# A minibinder against a Peptoniphilus HEAT repeat protein

## The starting design

The starting design was a 71-residue helical minibinder, set against a HEAT repeat domain-containing protein from Peptoniphilus, or possibly one domain of it. The structures and effects described here are a model's predictions, plausible but never checked by experiment.

Target sequence: MNVFKRKENREKSIYDEILDFEESGQKGSICLNSYFVEKSSDFSIDELKTALLDYYERENKAVEKFCNYFQYHRAEDIIRKFENYIFSMEVFNEQKLVGMSILLMRDTRSIEAMKFGIMLSEFYSLENVRAAIKIITDLGAYEEFTEISLKALKQVNFYPVLRDNIQRRGNEKVKEIVRNME

Starting binder sequence: MSILKVFKRYLKIFKRSSKSESSSEIEKIAEKIIKEFVKDYFKSSSSSSNVSKGFLTKFAENQIRRYLEEQ

Predicted starting complex, target first:
């Protein structure tokens, strides 16, 4: 392999790595690096609020701010606070939320930012966003995402098809999670 | 006016109306309240083009479900 392939791999999102692995037809599973997130005693969402406003204003570094935040915060710890904030805003914009959700899931190298992106799909009309449904389903086949993906996909009227897809593709742990949630 | 500010009034009505009711009556109450909330939001909001009727319905359903799960 030459230098160009190494350079391209350094910039690949985790989702792109998953897609490339699955398209190769290789058996086994891709190893998703577990980024250890030190549990913070600070549950402030002030940096998330700033990142959201920066995203609304098309600032180039908004997604980076989300990823930096999730180096030391778990999405599950702050998602309820964030939800209350976005639905209290006078200038709520569903399409920008959809865009942010997809960018976090598709274009980052942060598992917690990807989880946050999946959780955000509970706050918009997921049934109407085929790209988001595909990404959430693809991620659901990996045990790091299965529970949160299934929770989000339950909103979709063809959920059983998506659940069965995830179960068929997933390892033994994924299959156990699917059974336990239905 | 924000989505949450409008919805809080309807959640309060739901809490009062659903007290001591059966599961089937609670579902009927929820459906009625959600329809009234969606209608009211579009009358009171100048930014309705940013939010769909389906989205507001899901938002309200999620809030009511969380309330019921916490009971």
């Amino acid at each position: 392999m030459n230098v160009f392939k190494r350079k391209e791999n350094r910039e690949k999102s985790i989702y792109d790595e998953i897609l490339d692995f699955e398209e190769s037809g290789q058996k086994g599973s891709i190893c998703l690096n577990s980024y250890f997130v030190e549990k913070s005693s600070d549950f402030s969402i002030d940096e998330l609020k700033t990142a959201l406003l920066d995203y609304y204003e098309r600032e180039n570094k908004a997604v980076e701010k989300f990823c930096n935040y999730f180096q030391y915060h778990r999405a599950e710890d702050i998602i309820r606070k964030f939800e209350n904030y976005i639905f209290s805003m006078e200038v709520f914009n569903e399409q920008k939320l959809v865009g942010m959700s997809i960018l976090l899931m598709r274009d980052t190298r942060s598992i917690e930012a990807m989880k946050f992106g999946i959780m955000l799909s509970e706050f918009y009309s997921l049934e109407n966003v085929r790209a988001a449904i595909k990404i959430i389903t693809d991620l659901g086949a990996y045990e790091e995402f299965t529970e949160i993906s299934l929770k989000a996909l339950k909103q979709v009227n063809f959920y059983p098809v998506l659940r069965d897809n995830i179960q068929r593709r997933g390892n033994e742990k994924v299959k156990e999670i699917v059974r336990n949630m239905e | 006016m924000s989505i949450l500010k409008v919805f809080k009034r309807y959640l309060k009505i739901f809490k009062r109306s659903s007290k001591s009711e059966s599961s089937s009556e609670i579902e009927k109450i929820a459906e009625k309240i959600i329809k009234e909330f969606v209608k009211d939001y579009f009358k009171s909001s100048s930014s309705s083009s940013n939010v769909s009727k389906g989205f507001l319905t899901k938002f309200a359903e999620n809030q009511i479900r969380r309330y019921l799960e916490e009971q």

The binder lay with its N-terminus and helix 3 against the target. At the start of helix 1, I3 and L4 rested on target F87 and hydrogen-bonded to its backbone. In the loop before helix 3, N50 paired backbones with target E94, and V51 touched target F92. From helix 3, F55 and F59 met a largely aromatic patch, while K58, N62, Q63 and R66 faced polar residues.

Each candidate was built on the current lead, the best design so far, and compared with it. Substitutions always refer to the binder.

## The aromatic patch

Candidate 1 combined L4F, S52P and F55L. L4 had lain on target F87, S52 had grazed E94 and S125, and F55 had nestled among F87, F92, E94, F123 and Y124, its backbone bonded to S125. It would seem that these substitutions left predicted affinity lower. No reliable binding pose emerged, so the cause could not be assigned to any one of them.

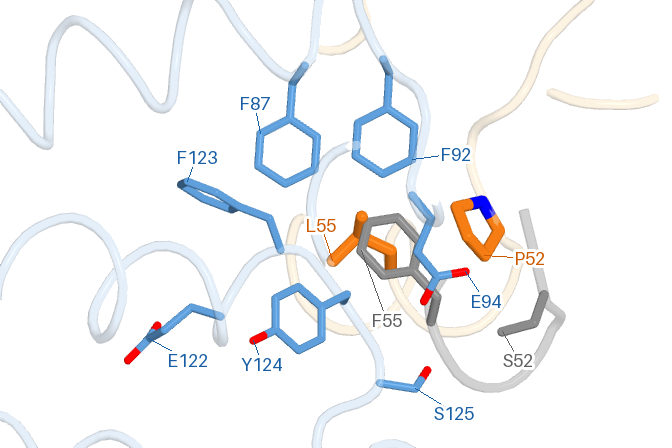
F55L and S52P near target F87, F92, E94 and S125, with old side chains in gray, new ones in orange and target residues in blue. Here and below, any dashes link polar atoms that lie close in one sampled model; the discussion ignores those that don't recur across predictions.

Candidate 2 carried S2L, F55K and R66E. S2 had touched target S88, F55 had occupied the aromatic patch, and R66 had formed a salt bridge with E83. As a result, predicted affinity was lost relative to the current lead. The placement was again uncertain. A charge among aromatic rings and an acid facing E83 were both plausible liabilities.

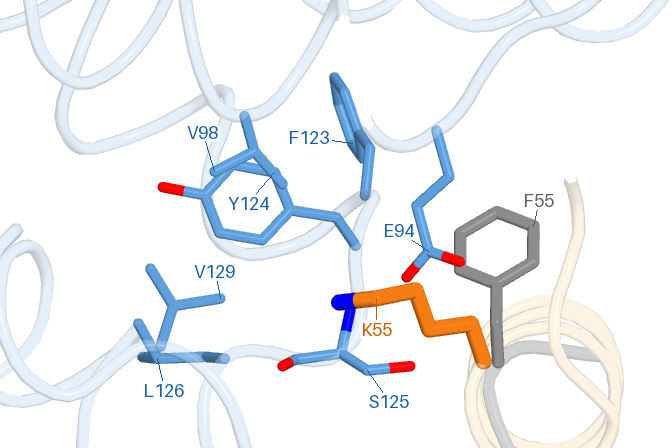
F55K, laid onto the earlier design's pose, near target E94, F123, Y124 and S125.

Candidate 3 introduced I3F, F55A and K58S. I3 had shared target F87 and F92 with F55, and K58 had leaned on Q155. This variant's predicted affinity sank below the current lead's. It found no dependable pose, perhaps because alanine and serine left too little surface against the target.

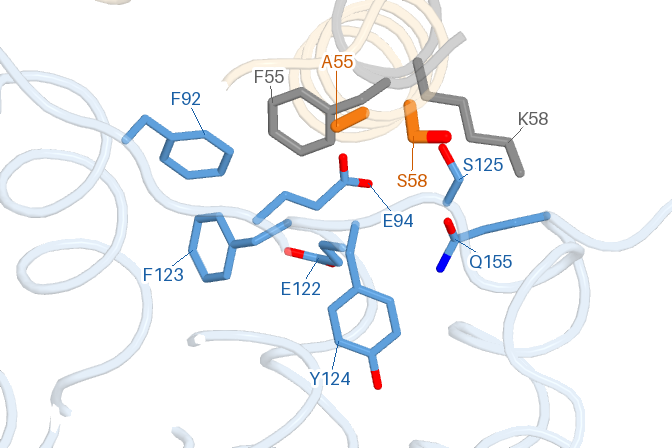
F55A and K58S near target F92, E94, Y124 and Q155.

Candidate 4 made F55M alone, replacing the ring in the middle of the patch. Swapping it in was predicted to make a far stronger binder, and it became the current lead. M55 kept target F87, F92, E94 and Y124, though the F123 contact, the S125 bond and binder Q63's bond to E83 disappeared. The contacts did not explain the gain, but a slimmer side chain may have fitted more comfortably.

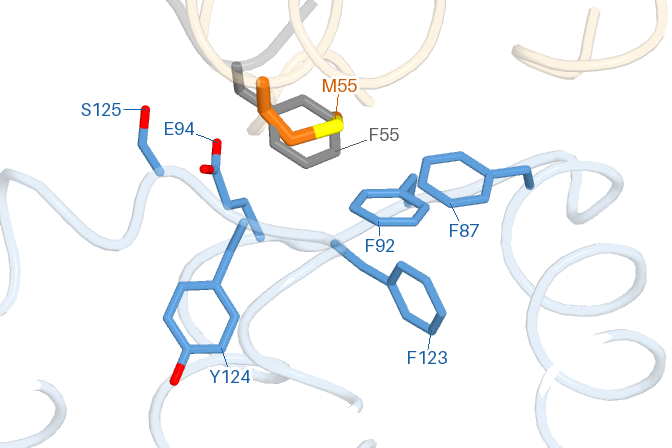
F55M among target F87, F92, E94 and Y124.

## The first turns of helix 3

Candidate 5 made G54F, where glycine had only brushed target S125. For this variant, the modelled strength of binding shrank. F54 reached Y124, S125 and Q155, and polar contacts appeared farther along the helix. However, I3 left target F92, L4 stopped packing on F87, and M55 left Y124. The ring may have shifted the binder away from better contacts.

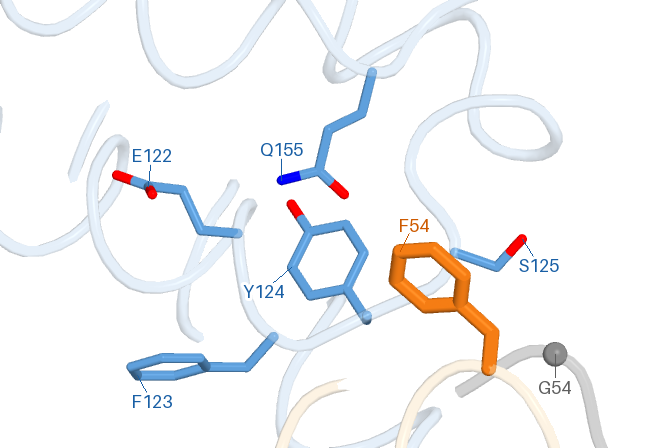
G54F beside target Y124, S125 and Q155.

Candidate 6 made T57S, at a position with no lasting target contact. Predicted affinity afterward was essentially unchanged, and the current lead stayed. Serine made no steady contact either, so the missing methyl group probably mattered little.

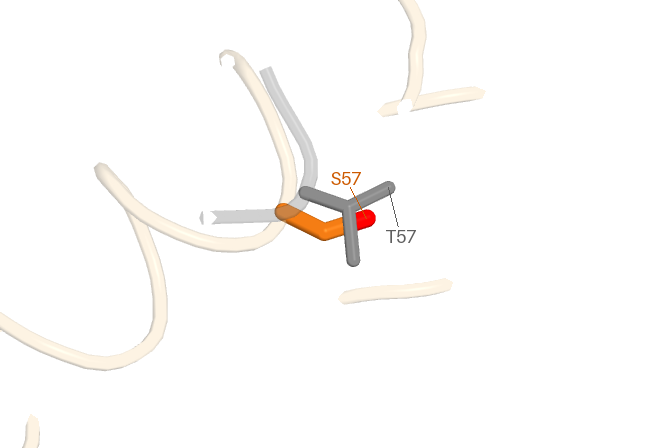
T57S, with no target residue close enough to be drawn.

Candidate 7 paired S52Y with M55E. In the current lead, S52 had hydrogen-bonded to target E94 through both backbone and side chain, and M55 had filled the patch. It would seem that the pair left predicted affinity far lower. No credible pose remained. Glutamate would have put a negative charge among aromatics and beside E94, while tyrosine may have been unable to reproduce serine's short-range bond.

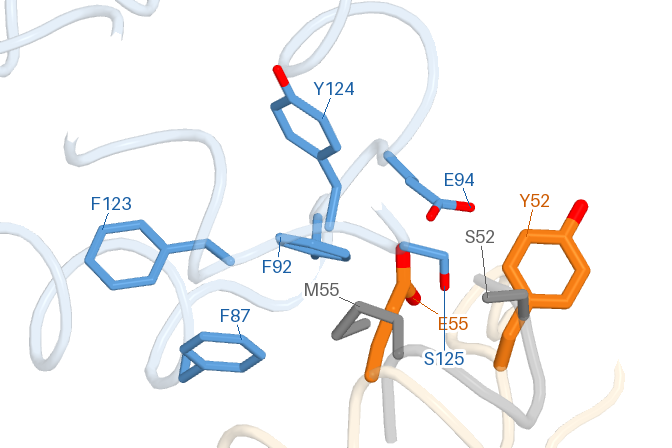
M55E and S52Y near target F87, F92, E94 and Y124.

Candidate 8 made K58R. The lysine had bonded to target Q155 and the backbones of S121 and Y124, while lying against E122. As a result, predicted affinity was neither gained nor lost to any clear degree, and the substitution was not kept. Arginine retained all but the S121 bond, suggesting that either long, basic side chain could serve here.

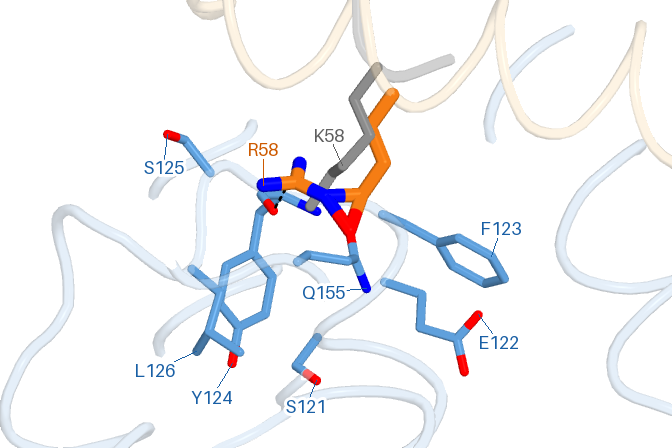
K58R near target S121, E122, Y124 and Q155.

Candidate 9 combined I3A, M55L and N62D. I3 and M55 had both covered target F87 and F92, while N62 had only skimmed E122. The variant's computed affinity fell far below the current lead's. Its pose was unresolved. Alanine removed hydrophobic surface and aspartate brought an acid toward E122, so leucine could not be blamed alone.

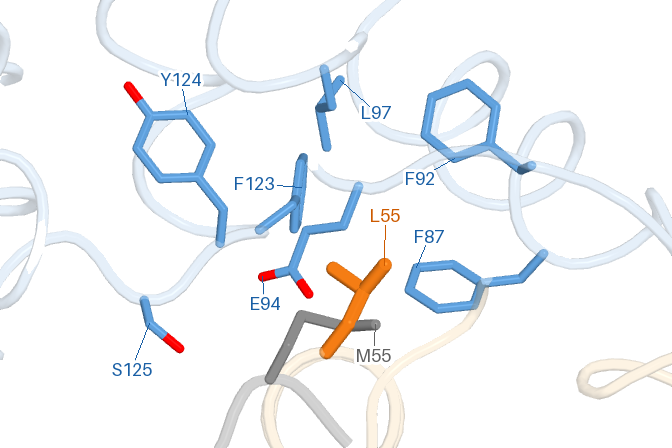
M55L near target F87, F92, E94 and Y124.

## The polar end of helix 3

Candidate 10 made N62H, replacing the asparagine at the edge of target E122. Swapping it in was expected to leave a weaker binder. Histidine gained a hydrogen bond to target E83, so the contacts offered no clear reason for the decline.

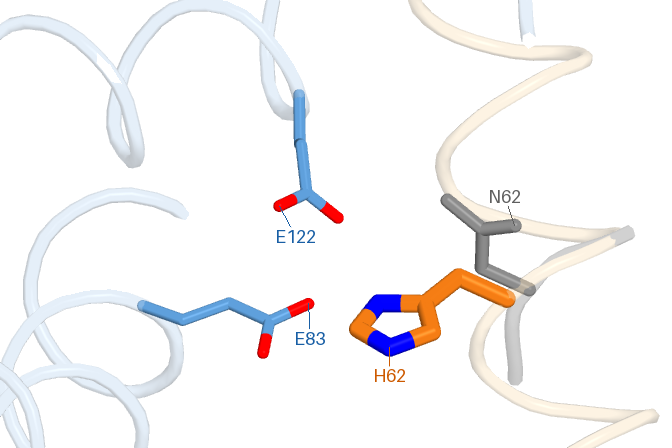
N62H near target E83 and E122.

Candidate 11 made R66Q. The arginine had paired with target E83 while sitting close to the like charge of R80. For this variant, the predicted strength of binding shrank. Glutamine scarcely reached E83, which suggested that the salt bridge was worth more than relief from the repulsion.

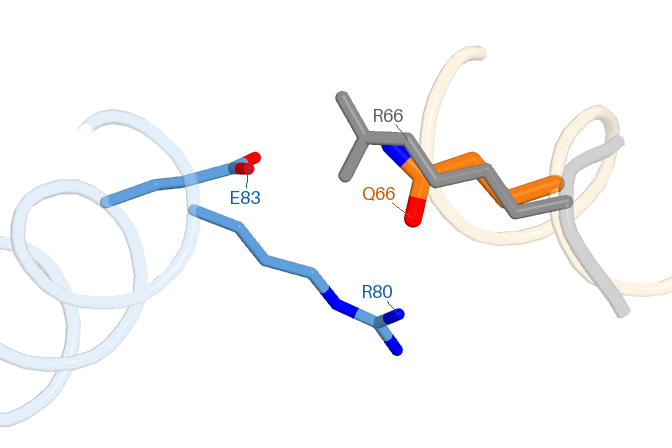
R66Q near target R80 and E83.

Candidate 12 combined E25K, N50G and R66Q. E25 had made no steady target contact, N50 had touched N93 and paired backbones with E94, and R66 had bridged to E83. Predicted affinity afterward was greatly reduced. K25 stayed off the interface, and G50 kept the backbone bond but lost N93. Q66 touched R80 and hydrogen-bonded to E83, and binder L4 reached N84. A looser loop may have compounded the loss of the salt bridge.

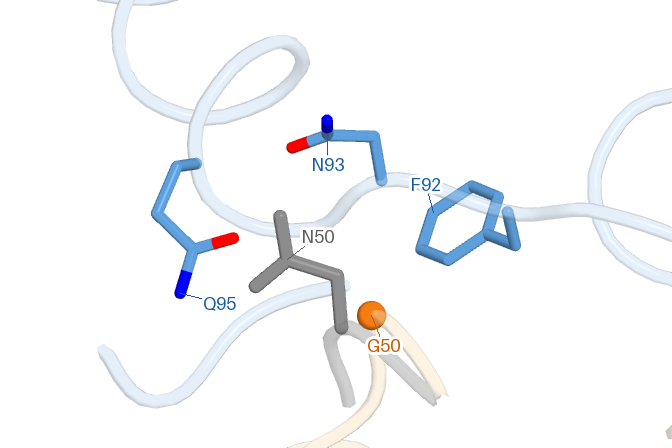
N50G near target F92, N93 and Q95.

## The loop into helix 3

Candidate 13 brought together N50K, G54F and M55T. N50 had lain along target N93 and E94, G54 had brushed S125, and M55 had sat in the patch. It would seem that these substitutions left predicted affinity higher, and all three passed into the current lead. K50 added a backbone bond to F92. T55 preserved methionine's packing and bonded to E94 and the S125 backbone, although binder K58 lost its S121 bond. F54, unfavorable alone, now hardly touched the target. A smaller neighbor may have helped accommodate it, but no single substitution could be credited.

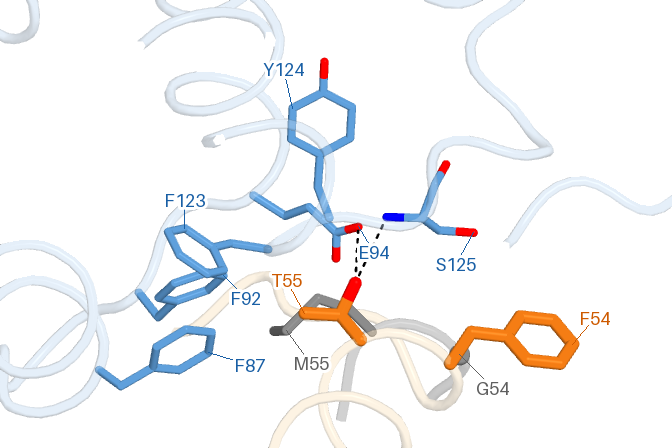
M55T and G54F near target F87, F92, E94, Y124 and S125.

Candidate 14 carried K50Q, T55E and F59D. K50 had paired backbones with target F92 and E94, T55 had packed and hydrogen-bonded in the patch, and F59 had covered F87. As a result, much of the predicted affinity was lost. The binder could not be placed with confidence, probably because acids now faced the hydrophobic surface around F87.

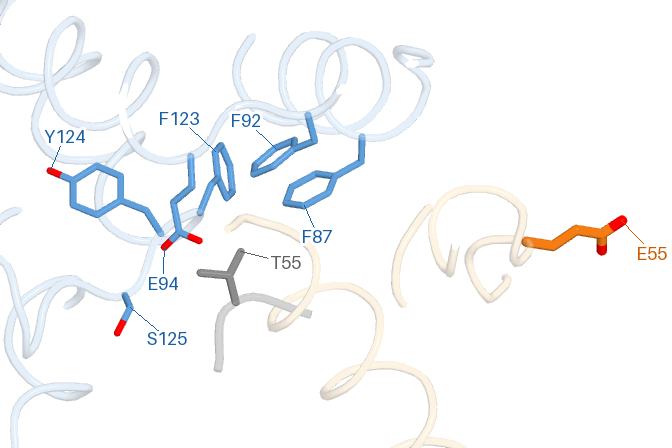
T55E, laid onto the earlier design's pose, near target F87, F92, E94 and Y124.

Candidate 15 combined S49M, V51M and K58Y. S49 had skirted the target's E90 to F92 loop, V51 had rested on F92, and K58 had bonded to Q155 and the E122 and Y124 backbones. This variant's modelled affinity sank far below the current lead's. M49 made no steady contact, M51 kept F92, and Y58 traded lysine's bonds for packing on F123. As in candidate 5, F54 met Y124 and Q155 while I3 and L4 lost contacts with F87 and F92, hinting at an unfavorable shift of the binder.

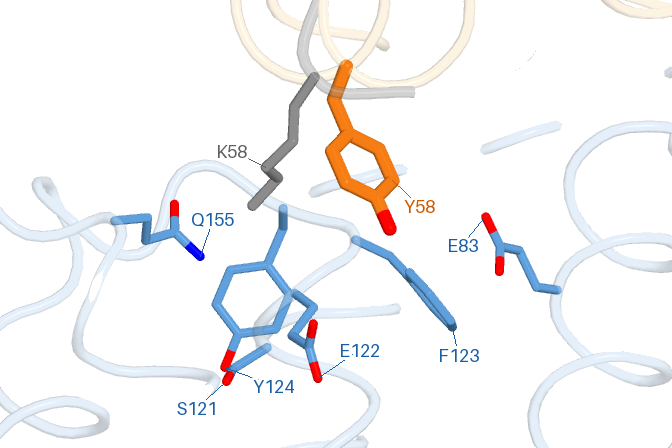
K58Y near target E122, F123, Y124 and Q155.

## Helix 1 and the face of helix 3

Candidate 16 paired L4M with L11F. L4 had touched target F87 and S88, while L11 had no steady target contact. Swapping them in was predicted to give a stronger binder, which became the current lead. M4 kept leucine's contacts and extended to N84, and F11 stayed off the interface. Methionine's reach may have helped, though an effect of F11 on the binder's own fold could not be excluded.

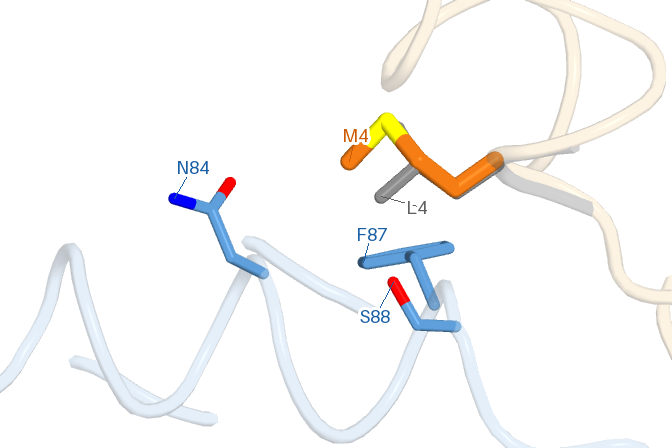
L4M beside target N84, F87 and S88.

Candidate 17 combined S44R, T55V and K58R. S44 had no lasting target contact, T55 had packed in the patch and bonded to E94 and S125, and K58 had bonded to E122, Y124 and Q155. For this variant, the predicted strength of binding grew, making it the current lead. V55 gave up threonine's hydrogen bonds but added packing on F123 and Y124. R58 kept lysine's bonds and lay against E122, while R44 made no steady contact. Elsewhere, binder F59 reached E83, and N62 and R66 engaged E122. Valine's nonpolar fit was a plausible contributor, but it was not tested alone.

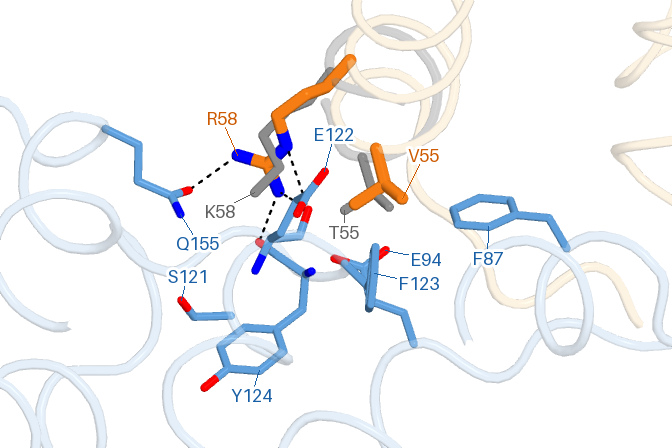
T55V and K58R near target F87, E122, F123, Y124 and Q155.

Candidate 18 carried K50E, V51A and R58V. K50 had contacted target N93 and E94, V51 had rested on F92, and R58 had bonded to E122, Y124 and Q155. Predicted affinity afterward was reduced. E50 kept only the E94 backbone bond, A51 still touched F92, and binder F59 lost E83. V58 hardly reached E122, and the missing hydrogen bonds there were a likely cost.

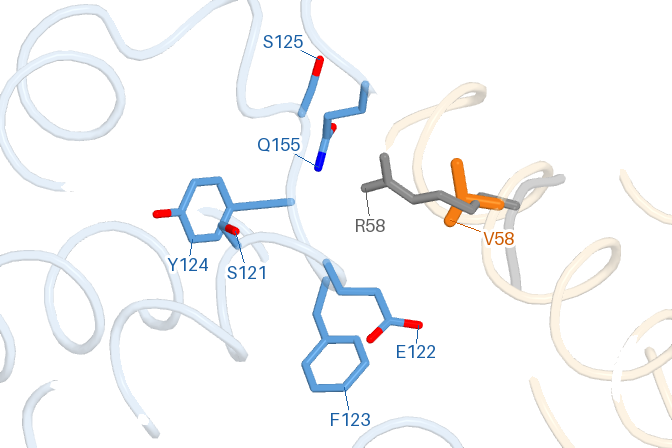
R58V near target E122, Y124 and Q155.

## What the target wants from a binder

Candidate 17 was the best design overall, with a confidently modelled interface and far higher predicted affinity than the start. It differed from the start by L4M, L11F, S44R, N50K, G54F, F55V and K58R.

Final binder sequence: MSIMKVFKRYFKIFKRSSKSESSSEIEKIAEKIIKEFVKDYFKRSSSSSKVSKFVLTRFAENQIRRYLEEQ

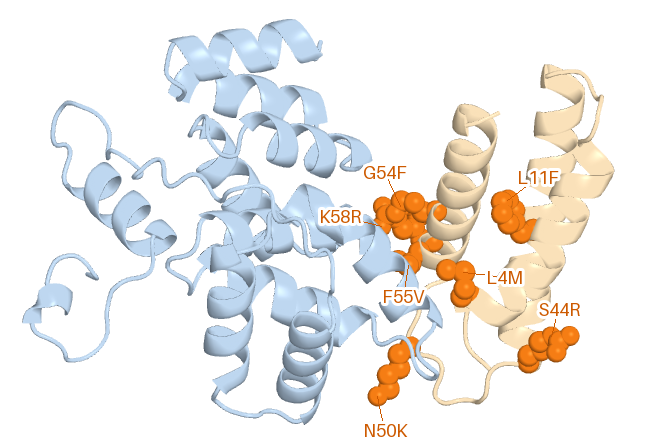
The final complex, with the target in pale blue, the binder in pale orange and side chains that differ from the start as orange spheres.

The predictions favored hydrophobic cover for target F87 and F92, supplied by binder I3, M4, V51, V55 and F59. At position 55 they favored an uncharged side chain less bulky than phenylalanine. Methionine helped by itself, and threonine and valine appeared in improved combinations. Leucine and alanine appeared only in poorer combinations, leaving their own effects unsettled.

Around that patch, the predictions favored a loop that bonded to target E94 through the backbone at position 50 and a serine at 52. They also favored lysine or arginine at 58, reaching Q155 and the backbone near E122 and Y124, asparagine over histidine at 62, and arginine at 66 to pair with E83.

They disfavored combinations that put a charge at 55, added an acid along the contact face of helix 3, or removed the long basic residue at 58. Bulk at 54 depended on its context, and new contacts did not appear to pay when they came at the expense of helix 1's hold on target F87 and F92.